# Lecture Notes: Binder Chemistry at a Helical Face with a Central Phenylalanine

The most distinctive residue of this site is a phenylalanine on a target helix, whose aromatic ring is met by several binder side chains at once. Close to it lie a proline and a valine, and around these sit an aspartate, an arginine and a tyrosine. A binder here therefore has to satisfy a greasy centre and a charged rim together.

The target is an AgmX/PglI C-terminal domain-containing protein from bacteria. The binder is a minibinder of 69 residues. Structures and outcomes alike were computed by a prediction model, not measured, and may not reflect real binding.

Target sequence: MNKLLLVVAFATSACAGGPKRDIRGEIGVKLASAQTPIQACFQNSLYTNRKLRGMYVMQMAVNADTGEFGEINLRRDEPQDPVLRFCVISVLAKLKLDKPPGKRVELESVPIKFDWSNP

Starting binder sequence: MTKEEKEYLANMAILKKIKEDMEKVYQEAKAEGGLSKRYDKYAKLNALFQEFLKKLKKSIEKHPKTYAL

Folding the sequences together gives this model.
């Protein structure tokens, strides 16, 4: 059983600035929940590409009124595998905050690292 | 080359062609202003890829040691 280690690095502690909602912390929780399905994307792609290497850097936004993740683009696409790309985009596009954030939140640089140690 | 090896290579060639078509659609969408422009075509090609991938997976399951590539 291969394990894919998804490392998501966020500066979530910077959101503690008074009696207000920690929207960036909530986003971090939702991104962390994507770890398992993104690992499944990687495993599925290994069937046709055993030499997958590298990482993604994603760019996306959270909708002000719905909390839905969208506007998903790859700022960096090192594997260059269109099936892996579609799968990861699809996982992220299904994420949604439990409550709308009230304003659009841009995520300019979200690293997605795949665990290559036992592919 | 065995019949199983020929079938595996033929399946891989089909999957490679579908991937090439998906990459072309993705690059066209980017040139036109973003993935949303061609998302349906990209998704349909992915569905076709997954259909043929099921065939590849069954072939691997029958002969698990043959496909250590």
């Amino acid at each position: 059983m291969n394990k894919l280690l998804l490392v998501v690095a966020f500066a979530t502690s910077a959101c503690a600035g008074g009696p207000k909602r920690d929207i960036r912390g909530e986003i971090g929780v939702k991104l962390a929940s994507a770890q398992t399905p993104i690992q499944a994307c990687f495993q599925n792609s290994l069937y046709t590409n055993r030499k997958l290497r590298g990482m993604y850097v994603m760019q996306m936004a959270v909708n002000a009124d719905t909390g839905e993740f969208g506007e998903i683009n790859l700022r960096r696409d090192e594997p260059q595998d269109p099936v892996l790309r579609f799968c990861v985009i699809s996982v992220l596009a299904k994420l949604k905050l439990d409550k709308p954030p009230g304003k659009r939140v841009e995520l300019e640089s979200v690293p997605i690292k795949f665990d290559w140690s036992n592919p | 080359m065995t019949k199983e090896e020929k079938e595996y290579l033929a399946n891989m060639a089909i999957l490679k062609k579908i991937k090439e078509d998906m990459e072309k659609v993705y690059q066209e969408a980017k040139a036109e202003g973003g993935l949303s422009k061609r998302y349906d075509k990209y998704a349909k090609l992915n569905a076709l890829f997954q259909e043929f991938l099921k065939k590849l997976k069954k072939s691997i399951e029958k002969h698990p040691k043959t496909y250590a590539l």

The central phenylalanine is the target's Phe86. In the starting model, the binder's Tyr39, Tyr42, Ala43 and Asn46 packed against it. On binder helix 1, Lys19 formed a salt bridge with the target's Asp81, and Glu23 formed one with the target's Arg85. On binder helix 2, Leu53, Lys57 and Ile60 lay against the target's Tyr47. Each mutant below is compared with the parent, meaning the best design so far.

## 1. Lys19 to Val with Leu53 to Thr

Carrying Lys19 to Val and Leu53 to Thr, the binder was probably far weaker than the parent. In the parent, Lys19 on helix 1 hydrogen-bonded to the target's Thr48, paired with Asp81, and packed on Pro82 and Val83. Leu53 on helix 2 packed on Tyr47. The model could not place the mutant reliably, so its new contacts cannot be read. Valine has no charge with which to pair with Asp81, which may have contributed, but the two mutations were not separated. The parent stayed.

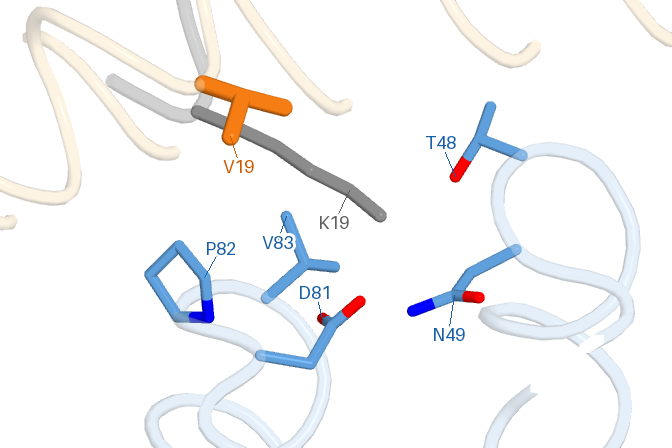
Close-up of Lys19 to Val, laid onto the earlier design's pose, with the old side chain gray, the new one orange and the target's Thr48, Asn49, Asp81, Pro82 and Val83 blue. In every panel, a dashed line is a polar contact in that particular model; a bond that most other predictions lack is treated as absent in the text.

## 2. Phe49 to Tyr with Leu53 to Gln

With Phe49 to Tyr and Leu53 to Gln included, the binder was expected to underperform the parent. Both positions are on helix 2. Phe49 had packed on the target's Thr48 and Val83; Tyr49 kept Val83 and hydrogen-bonded to Thr48. Leu53 had packed on Tyr47; Gln53 instead hydrogen-bonded to Thr48 and to the backbone of Asn44. Elsewhere, Lys19 lost its hydrogen bond to Thr48 and Tyr42 its hydrogen bond to Arg85. The new polar contacts perhaps did not repay the losses. The parent was kept.

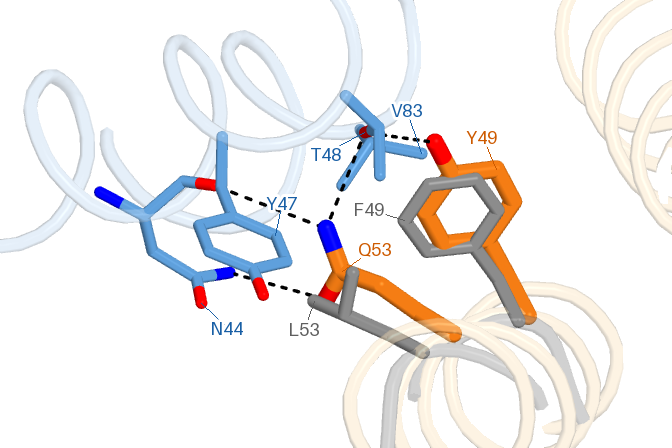
Close-up of Leu53 to Gln and Phe49 to Tyr, with the target's Asn44, Tyr47, Thr48 and Val83.

## 3. Leu53 to Phe with Ala68 to Gly

The mutant with Leu53 to Phe and Ala68 to Gly was likely to bind the target about as well as the parent. Phe53 still packed on the target's Tyr47 and added Thr48. Gly68, in the binder's C-terminal loop, made only a faint contact with Arg50, where Ala68 had made no steady one. Leu15 lost its packing on Thr48, and Gln50 its hydrogen bond to Asn44. Phenylalanine kept position 53 nonpolar, which may be why the change was tolerated. The parent did not change.

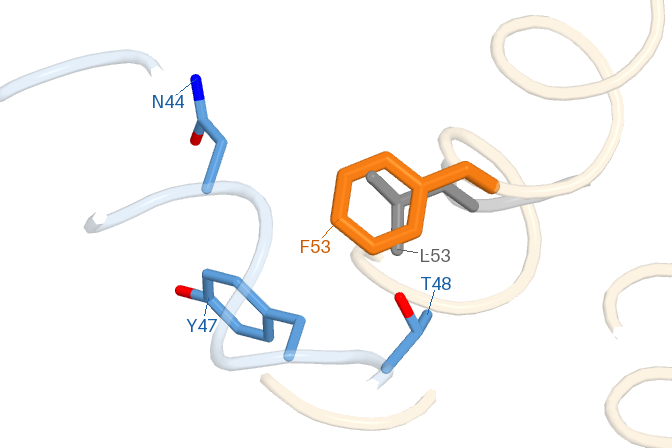
Close-up of Leu53 to Phe, with the target's Asn44, Tyr47 and Thr48.

## 4. Ala68 to Gly

Carrying Ala68 to Gly alone, the binder was probably no different from the parent. Neither the alanine nor the glycine made a steady contact with the target. The mutation removes only a methyl group, and with nothing nearby to lose, a neutral result is unsurprising. This single mutant also helps in reading the previous one: the glycine had little predicted effect by itself. The parent remained in place.

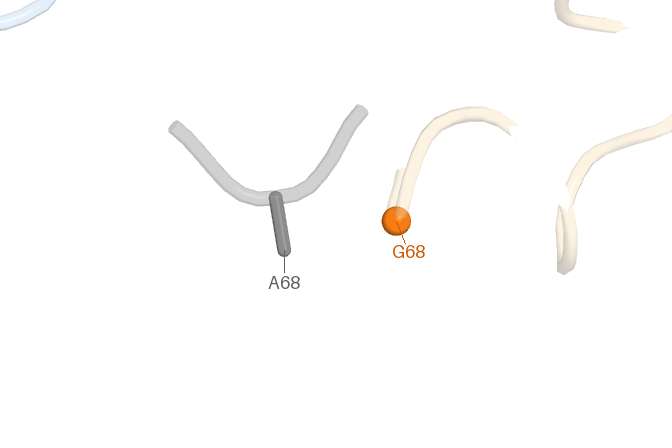
Close-up of Ala68 to Gly, with no target residue close enough to be drawn.

## 5. Lys19 to Val with Glu23 to Trp

With Lys19 to Val and Glu23 to Trp included, the binder was expected to fall far behind the parent. Both residues sit on helix 1. In the parent, Lys19 paired with the target's Asp81, and Glu23 paired with Arg85. The mutant could not be placed reliably, so no replacement contacts can be described. Valine and tryptophan are both uncharged, so neither could restore its salt bridge; this is a plausible reason for the large drop, though the shares of the two mutations are unknown. The parent stood.

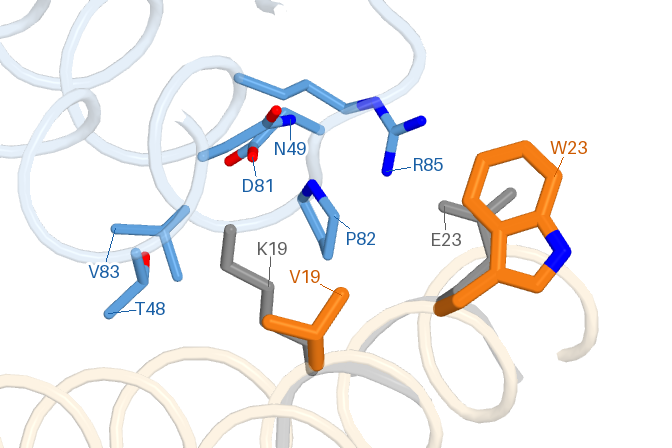
Close-up of Lys19 to Val and Glu23 to Trp, laid onto the earlier design's pose, with the target's Thr48, Asn49, Asp81, Pro82, Val83 and Arg85.

## 6. Leu9 to Asp with Tyr42 to Met

The mutant with Leu9 to Asp and Tyr42 to Met was likely to bind the target less avidly than the parent. Position 9, on helix 1, made no steady target contact before or after. On helix 2, Tyr42 had packed on the target's Pro82 and Phe86 and hydrogen-bonded to Arg85 and to the backbone of Pro82. Met42 kept only Phe86.

Met22 and Val25 gained packing on Phe86, and Leu35 on Ile72. Met12 lost Thr48, Lys19 lost its hydrogen bond to Thr48, and Tyr39 lost Phe86. Methionine lacks tyrosine's hydroxyl, which may account for part of the decline, but Asp9 was never tested alone. The parent was retained.

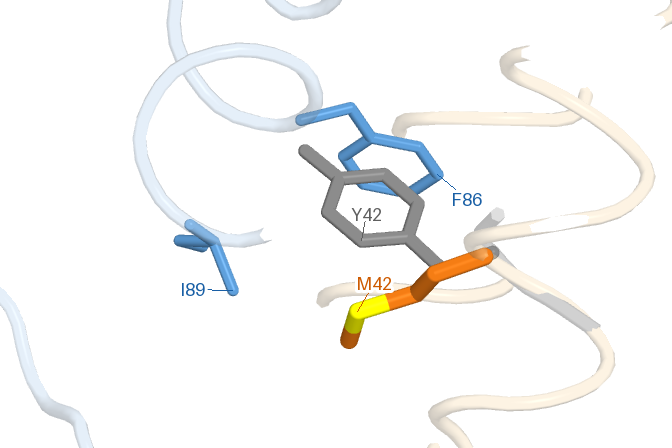
Close-up of Tyr42 to Met, with the old binder laid onto the new pose and the target's Phe86 and Ile89 shown.

## 7. Lys19 to Leu with Asn46 to Lys

Carrying Lys19 to Leu and Asn46 to Lys, the binder was probably much weaker than the parent. Lys19 had joined the target's Thr48 and Asp81 through polar contacts while packing on Pro82 and Val83. Asn46, on helix 2, had packed on Phe86. The model gave no dependable placement for the mutant. Leucine is larger than valine but equally uncharged, so the loss of the partner for Asp81 remains a reasonable inference at position 19. The new lysine at 46 may also have mattered. The parent was unchanged.

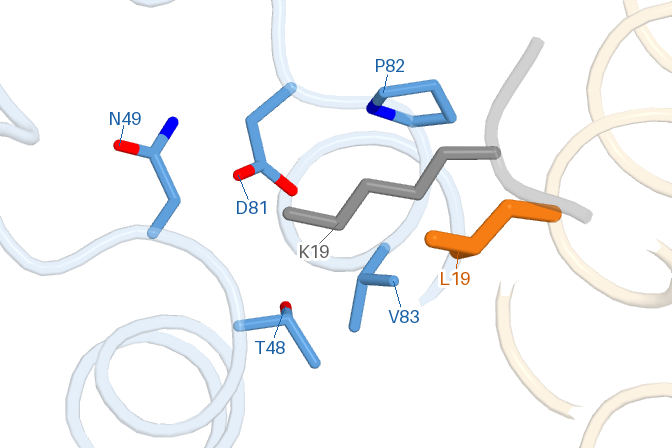
Close-up of Lys19 to Leu, with the target's Thr48, Asn49, Asp81, Pro82 and Val83.

## 8. Leu53 to Ser with Lys57 to Thr

With Leu53 to Ser and Lys57 to Thr included, the binder was expected to trail the parent by a wide margin. Both positions are on helix 2. Leu53 had packed on the target's Tyr47, whereas Ser53 only grazed Thr48. Lys57 had hydrogen-bonded to Asn44 and packed on Tyr47; Thr57 kept the packing alone. Gln50 also lost its hydrogen bond to Asn44. Serine is smaller and more polar than leucine, a likely poor match for the tyrosine ring, but the pair was not separated. The parent held.

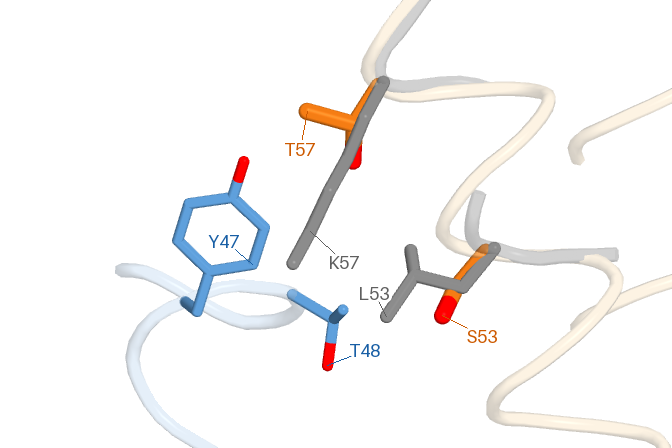
Close-up of Lys57 to Thr and Leu53 to Ser, with the old binder laid onto the new pose and the target's Tyr47 and Thr48 shown.

## 9. Tyr39 to Arg

The mutant with Tyr39 to Arg was likely to bind the target less avidly than the parent. Tyr39 lies in the loop between the two helices and had packed on the target's Phe86. Arg39 made no steady contact with the target. The mutation removed an aromatic ring and added a positive charge at once, and the contacts do not show which mattered more. No other mutation was present, so the predicted loss belongs to this one. The parent remained.

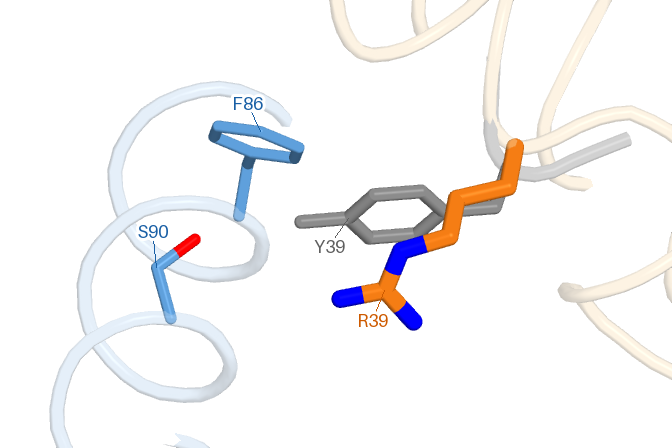
Close-up of Tyr39 to Arg, with the target's Phe86 and Ser90.

## 10. Lys30 to Met

Carrying Lys30 to Met, the binder was probably stronger than the parent. Position 30 is on helix 1, and neither the lysine nor the methionine made a steady contact with the target. The mutation exchanged a charged side chain for a nonpolar one, but the contacts do not explain the predicted gain. Because it was made alone, the benefit can be assigned to it. Lys30 to Met was carried forward, and this mutant became the new parent.

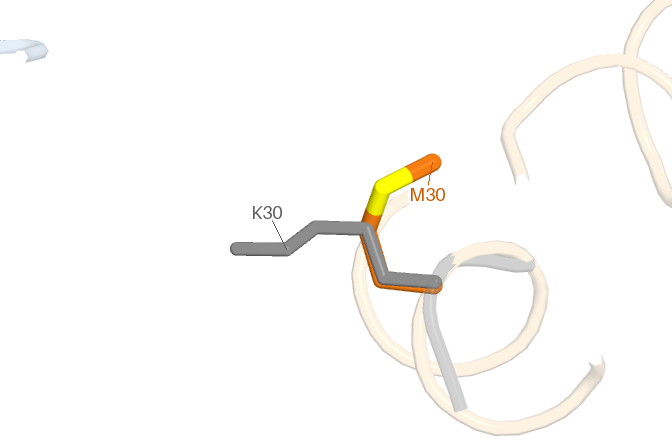
Close-up of Lys30 to Met, with no target residue close enough to be drawn.

## 11. Leu35 to Pro with Ala43 to Met

With Leu35 to Pro and Ala43 to Met included, the binder was expected to fall far short of the parent. Pro35, in the loop, still packed on the target's Ile89, as Leu35 had. On helix 2, Ala43 had packed on Phe86, while the larger Met43 made only marginal contact with it. Met22 gained packing on Phe86, and Tyr42 lost its packing on Pro82. The extra bulk at 43 may have fitted poorly, but proline could equally have disturbed the loop. The parent, with Met30, stayed.

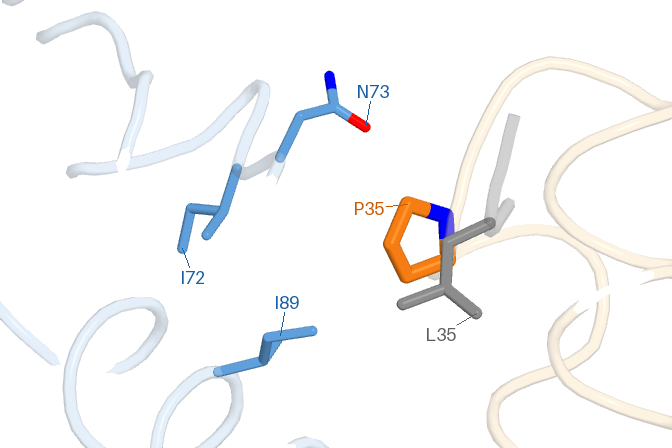
Close-up of Leu35 to Pro, with the target's Ile72, Asn73 and Ile89.

## 12. Tyr39 to Asn with Lys58 to Ala

The mutant with Tyr39 to Asn and Lys58 to Ala was likely to bind the target more avidly than the parent. Tyr39 had packed on the target's Phe86; Asn39 made no steady contact. Position 58, on helix 2, had none before or after. The binder's pose shifted, however. Met22 gained Phe86, Glu23 gained packing on Pro82, and Lys37 hydrogen-bonded to the backbone of Ala93.

In exchange, Leu15 lost Thr48, Lys19 lost its packing on Pro82, and Tyr42 lost its hydrogen bond to Pro82's backbone. The new contacts may have outweighed the lost ones, but credit cannot be divided between the mutations. Both were carried forward, giving a new parent with Met30, Asn39 and Ala58.

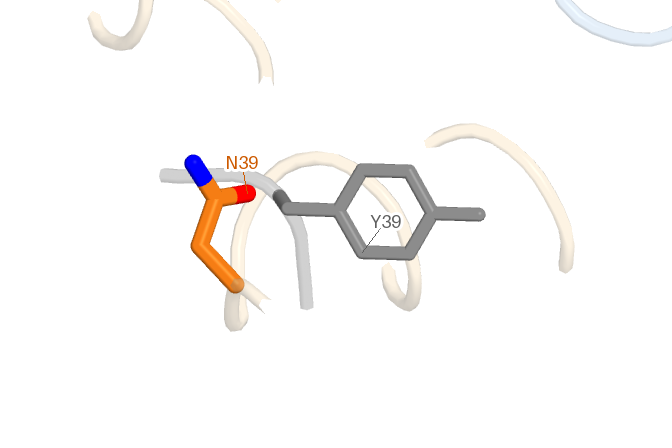
Close-up of Tyr39 to Asn, with the old binder laid onto the new pose and no target residue close enough to be drawn.

## 13. Tyr42 to Phe with Lys57 to Gln

Carrying Tyr42 to Phe and Lys57 to Gln, the binder was probably no different from the parent. In the shifted pose, Tyr42 packed on the target's Phe86. Phe42 kept that contact and added Ser90 and Ala93. Position 57 no longer touched the target steadily, with either side chain. Phenylalanine preserves the aromatic ring and gives up only the hydroxyl, which fits a neutral prediction. The parent was kept.

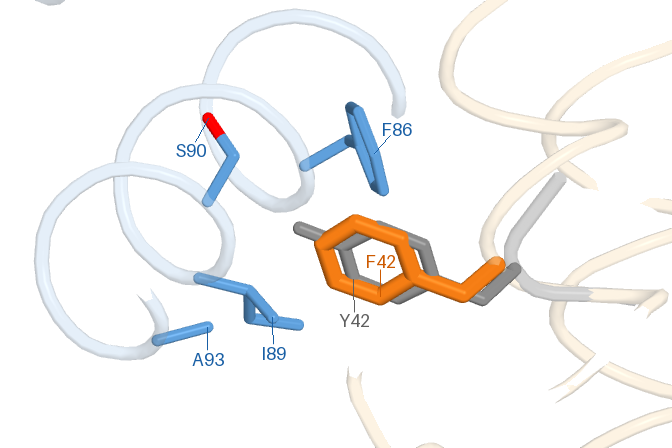
Close-up of Tyr42 to Phe, with the target's Phe86, Ile89, Ser90 and Ala93.

## 14. Leu69 to Gln

With Leu69 to Gln included, the binder was expected to track the parent closely. Leu69, the binder's last residue, had packed on the target's Leu46, Tyr47 and Arg50; Gln69 made only slight contact with Arg50. The backbones of Tyr67 and Ala68 also lost their hydrogen bonds to Arg50, while Tyr42 gained packing on Ala93. So many lost contacts for so little predicted change suggests that this tail contributed modestly. The parent stood.

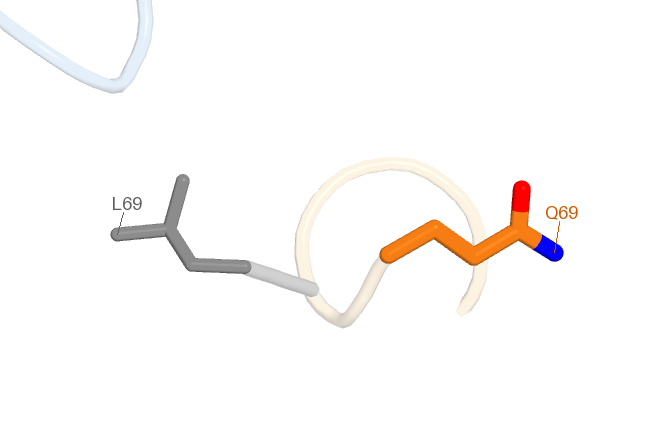
Close-up of Leu69 to Gln, with the old binder laid onto the new pose and no target residue close enough to be drawn.

## 15. Phe49 to Tyr

The mutant with Phe49 to Tyr was likely to bind the target far less avidly than the parent. Phe49, on helix 2, had packed on the target's Val83, Phe86 and Cys87. Tyr49 hydrogen-bonded to Thr48 and packed on Thr48 and Val83, and the pose shifted.

Leu15 gained Thr48, Lys19 gained Pro82, and Tyr42 hydrogen-bonded to Pro82's backbone. Met22 lost Phe86, Leu35 lost Ile89, and Lys37 lost its hydrogen bond to Ala93's backbone. The added hydroxyl probably suited this nonpolar surroundings badly. The parent was unchanged.

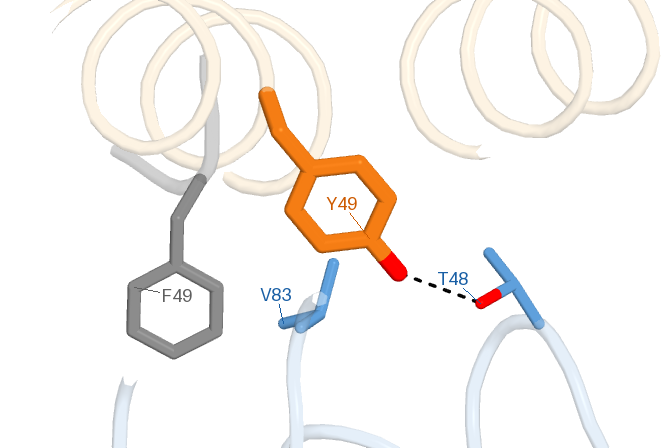
Close-up of Phe49 to Tyr, with the old binder laid onto the new pose and the target's Thr48 and Val83 shown.

## 16. Met22 to Val

Carrying Met22 to Val, the binder was probably far weaker than the parent. Met22, on helix 1, had packed on the target's Pro82, Val83 and Phe86; Val22 kept Pro82 and Phe86 but lost Val83. Leu15 gained Thr48, Tyr26 gained Ile89, and Met30 gained Asn73. Met12 lost Thr48, and Lys19 lost both its hydrogen bond to Thr48 and its salt bridge with Asp81. Valine is shorter than methionine and may have filled the site less well. The parent remained.

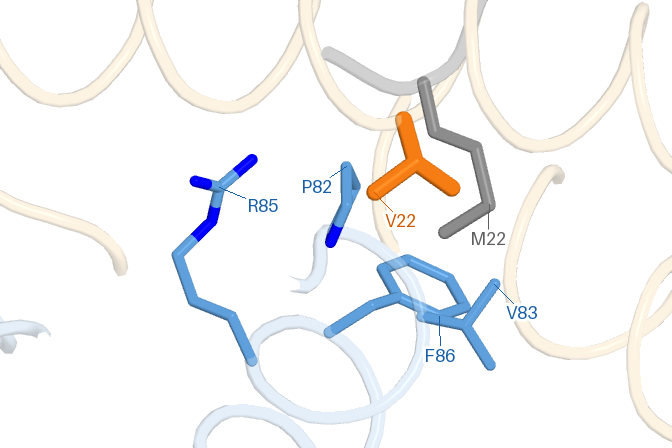
Close-up of Met22 to Val, with the target's Pro82, Val83, Arg85 and Phe86.

## 17. Arg38 to Asn

With Arg38 to Asn included, the binder was expected to perform about level with the parent. Arg38, in the loop, had formed a salt bridge with the target's Glu68; the neutral Asn38 made only a weak contact there. Lys37 lost its hydrogen bond to Ala93's backbone, while Lys19 gained Pro82, Tyr26 gained Ile89 and Met30 gained Asn73. These gains may have offset the missing salt bridge. The parent was retained.

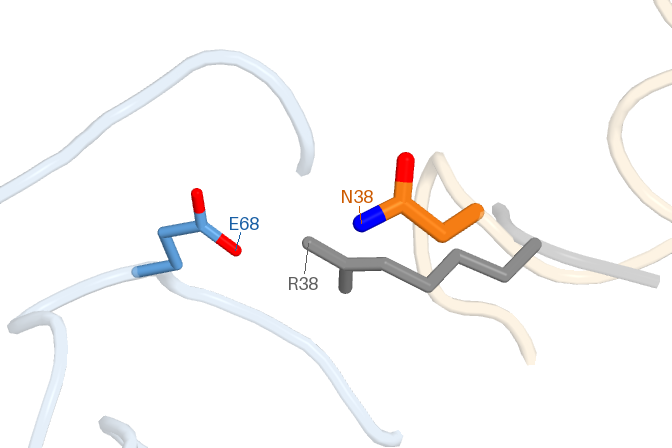
Close-up of Arg38 to Asn, with the target's Glu68.

## The final design

The best design was the twelfth mutant, carrying Lys30 to Met, Tyr39 to Asn and Lys58 to Ala. It was predicted to bind far more strongly than the starting design, and the model placed its interface with confidence.

Final binder sequence: MTKEEKEYLANMAILKKIKEDMEKVYQEAMAEGGLSKRNDKYAKLNALFQEFLKKLKASIEKHPKTYAL

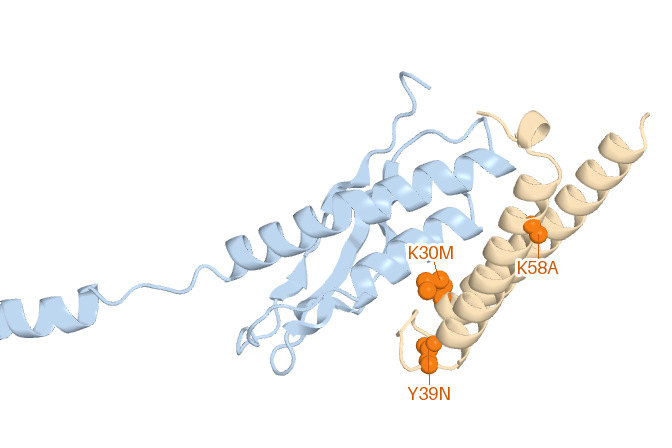
The whole final complex, with the target pale blue, the binder pale orange and the side chains that differ from the start as orange spheres.

## What this target wants from a binder

The predictions favor a nonpolar core against the target's Pro82, Val83 and Phe86. Position 22 favored methionine over the shorter valine, and position 49 favored phenylalanine over tyrosine; both preferences were seen in single mutants. Position 42 appeared to want an aromatic ring: phenylalanine was tolerated and methionine was not, although each was tested with a second mutation.

At the charged rim, the predictions favor keeping Lys19 opposite Asp81 and Glu23 opposite Arg85. Uncharged replacements came with large predicted losses, but always in pairs, so this advice is provisional. Position 53 seemed to prefer a nonpolar side chain, with the same caution. In the final model, Leu56 and Ile60 supplied the packing on Tyr47.

Arginine at 39 is best avoided, while asparagine was acceptable there alongside Ala58. The outer contacts made by Arg38 and Leu69 looked dispensable one at a time. Finally, Lys30 to Met is a reminder that a residue without a steady target contact can still change the prediction, for reasons the contacts do not reveal.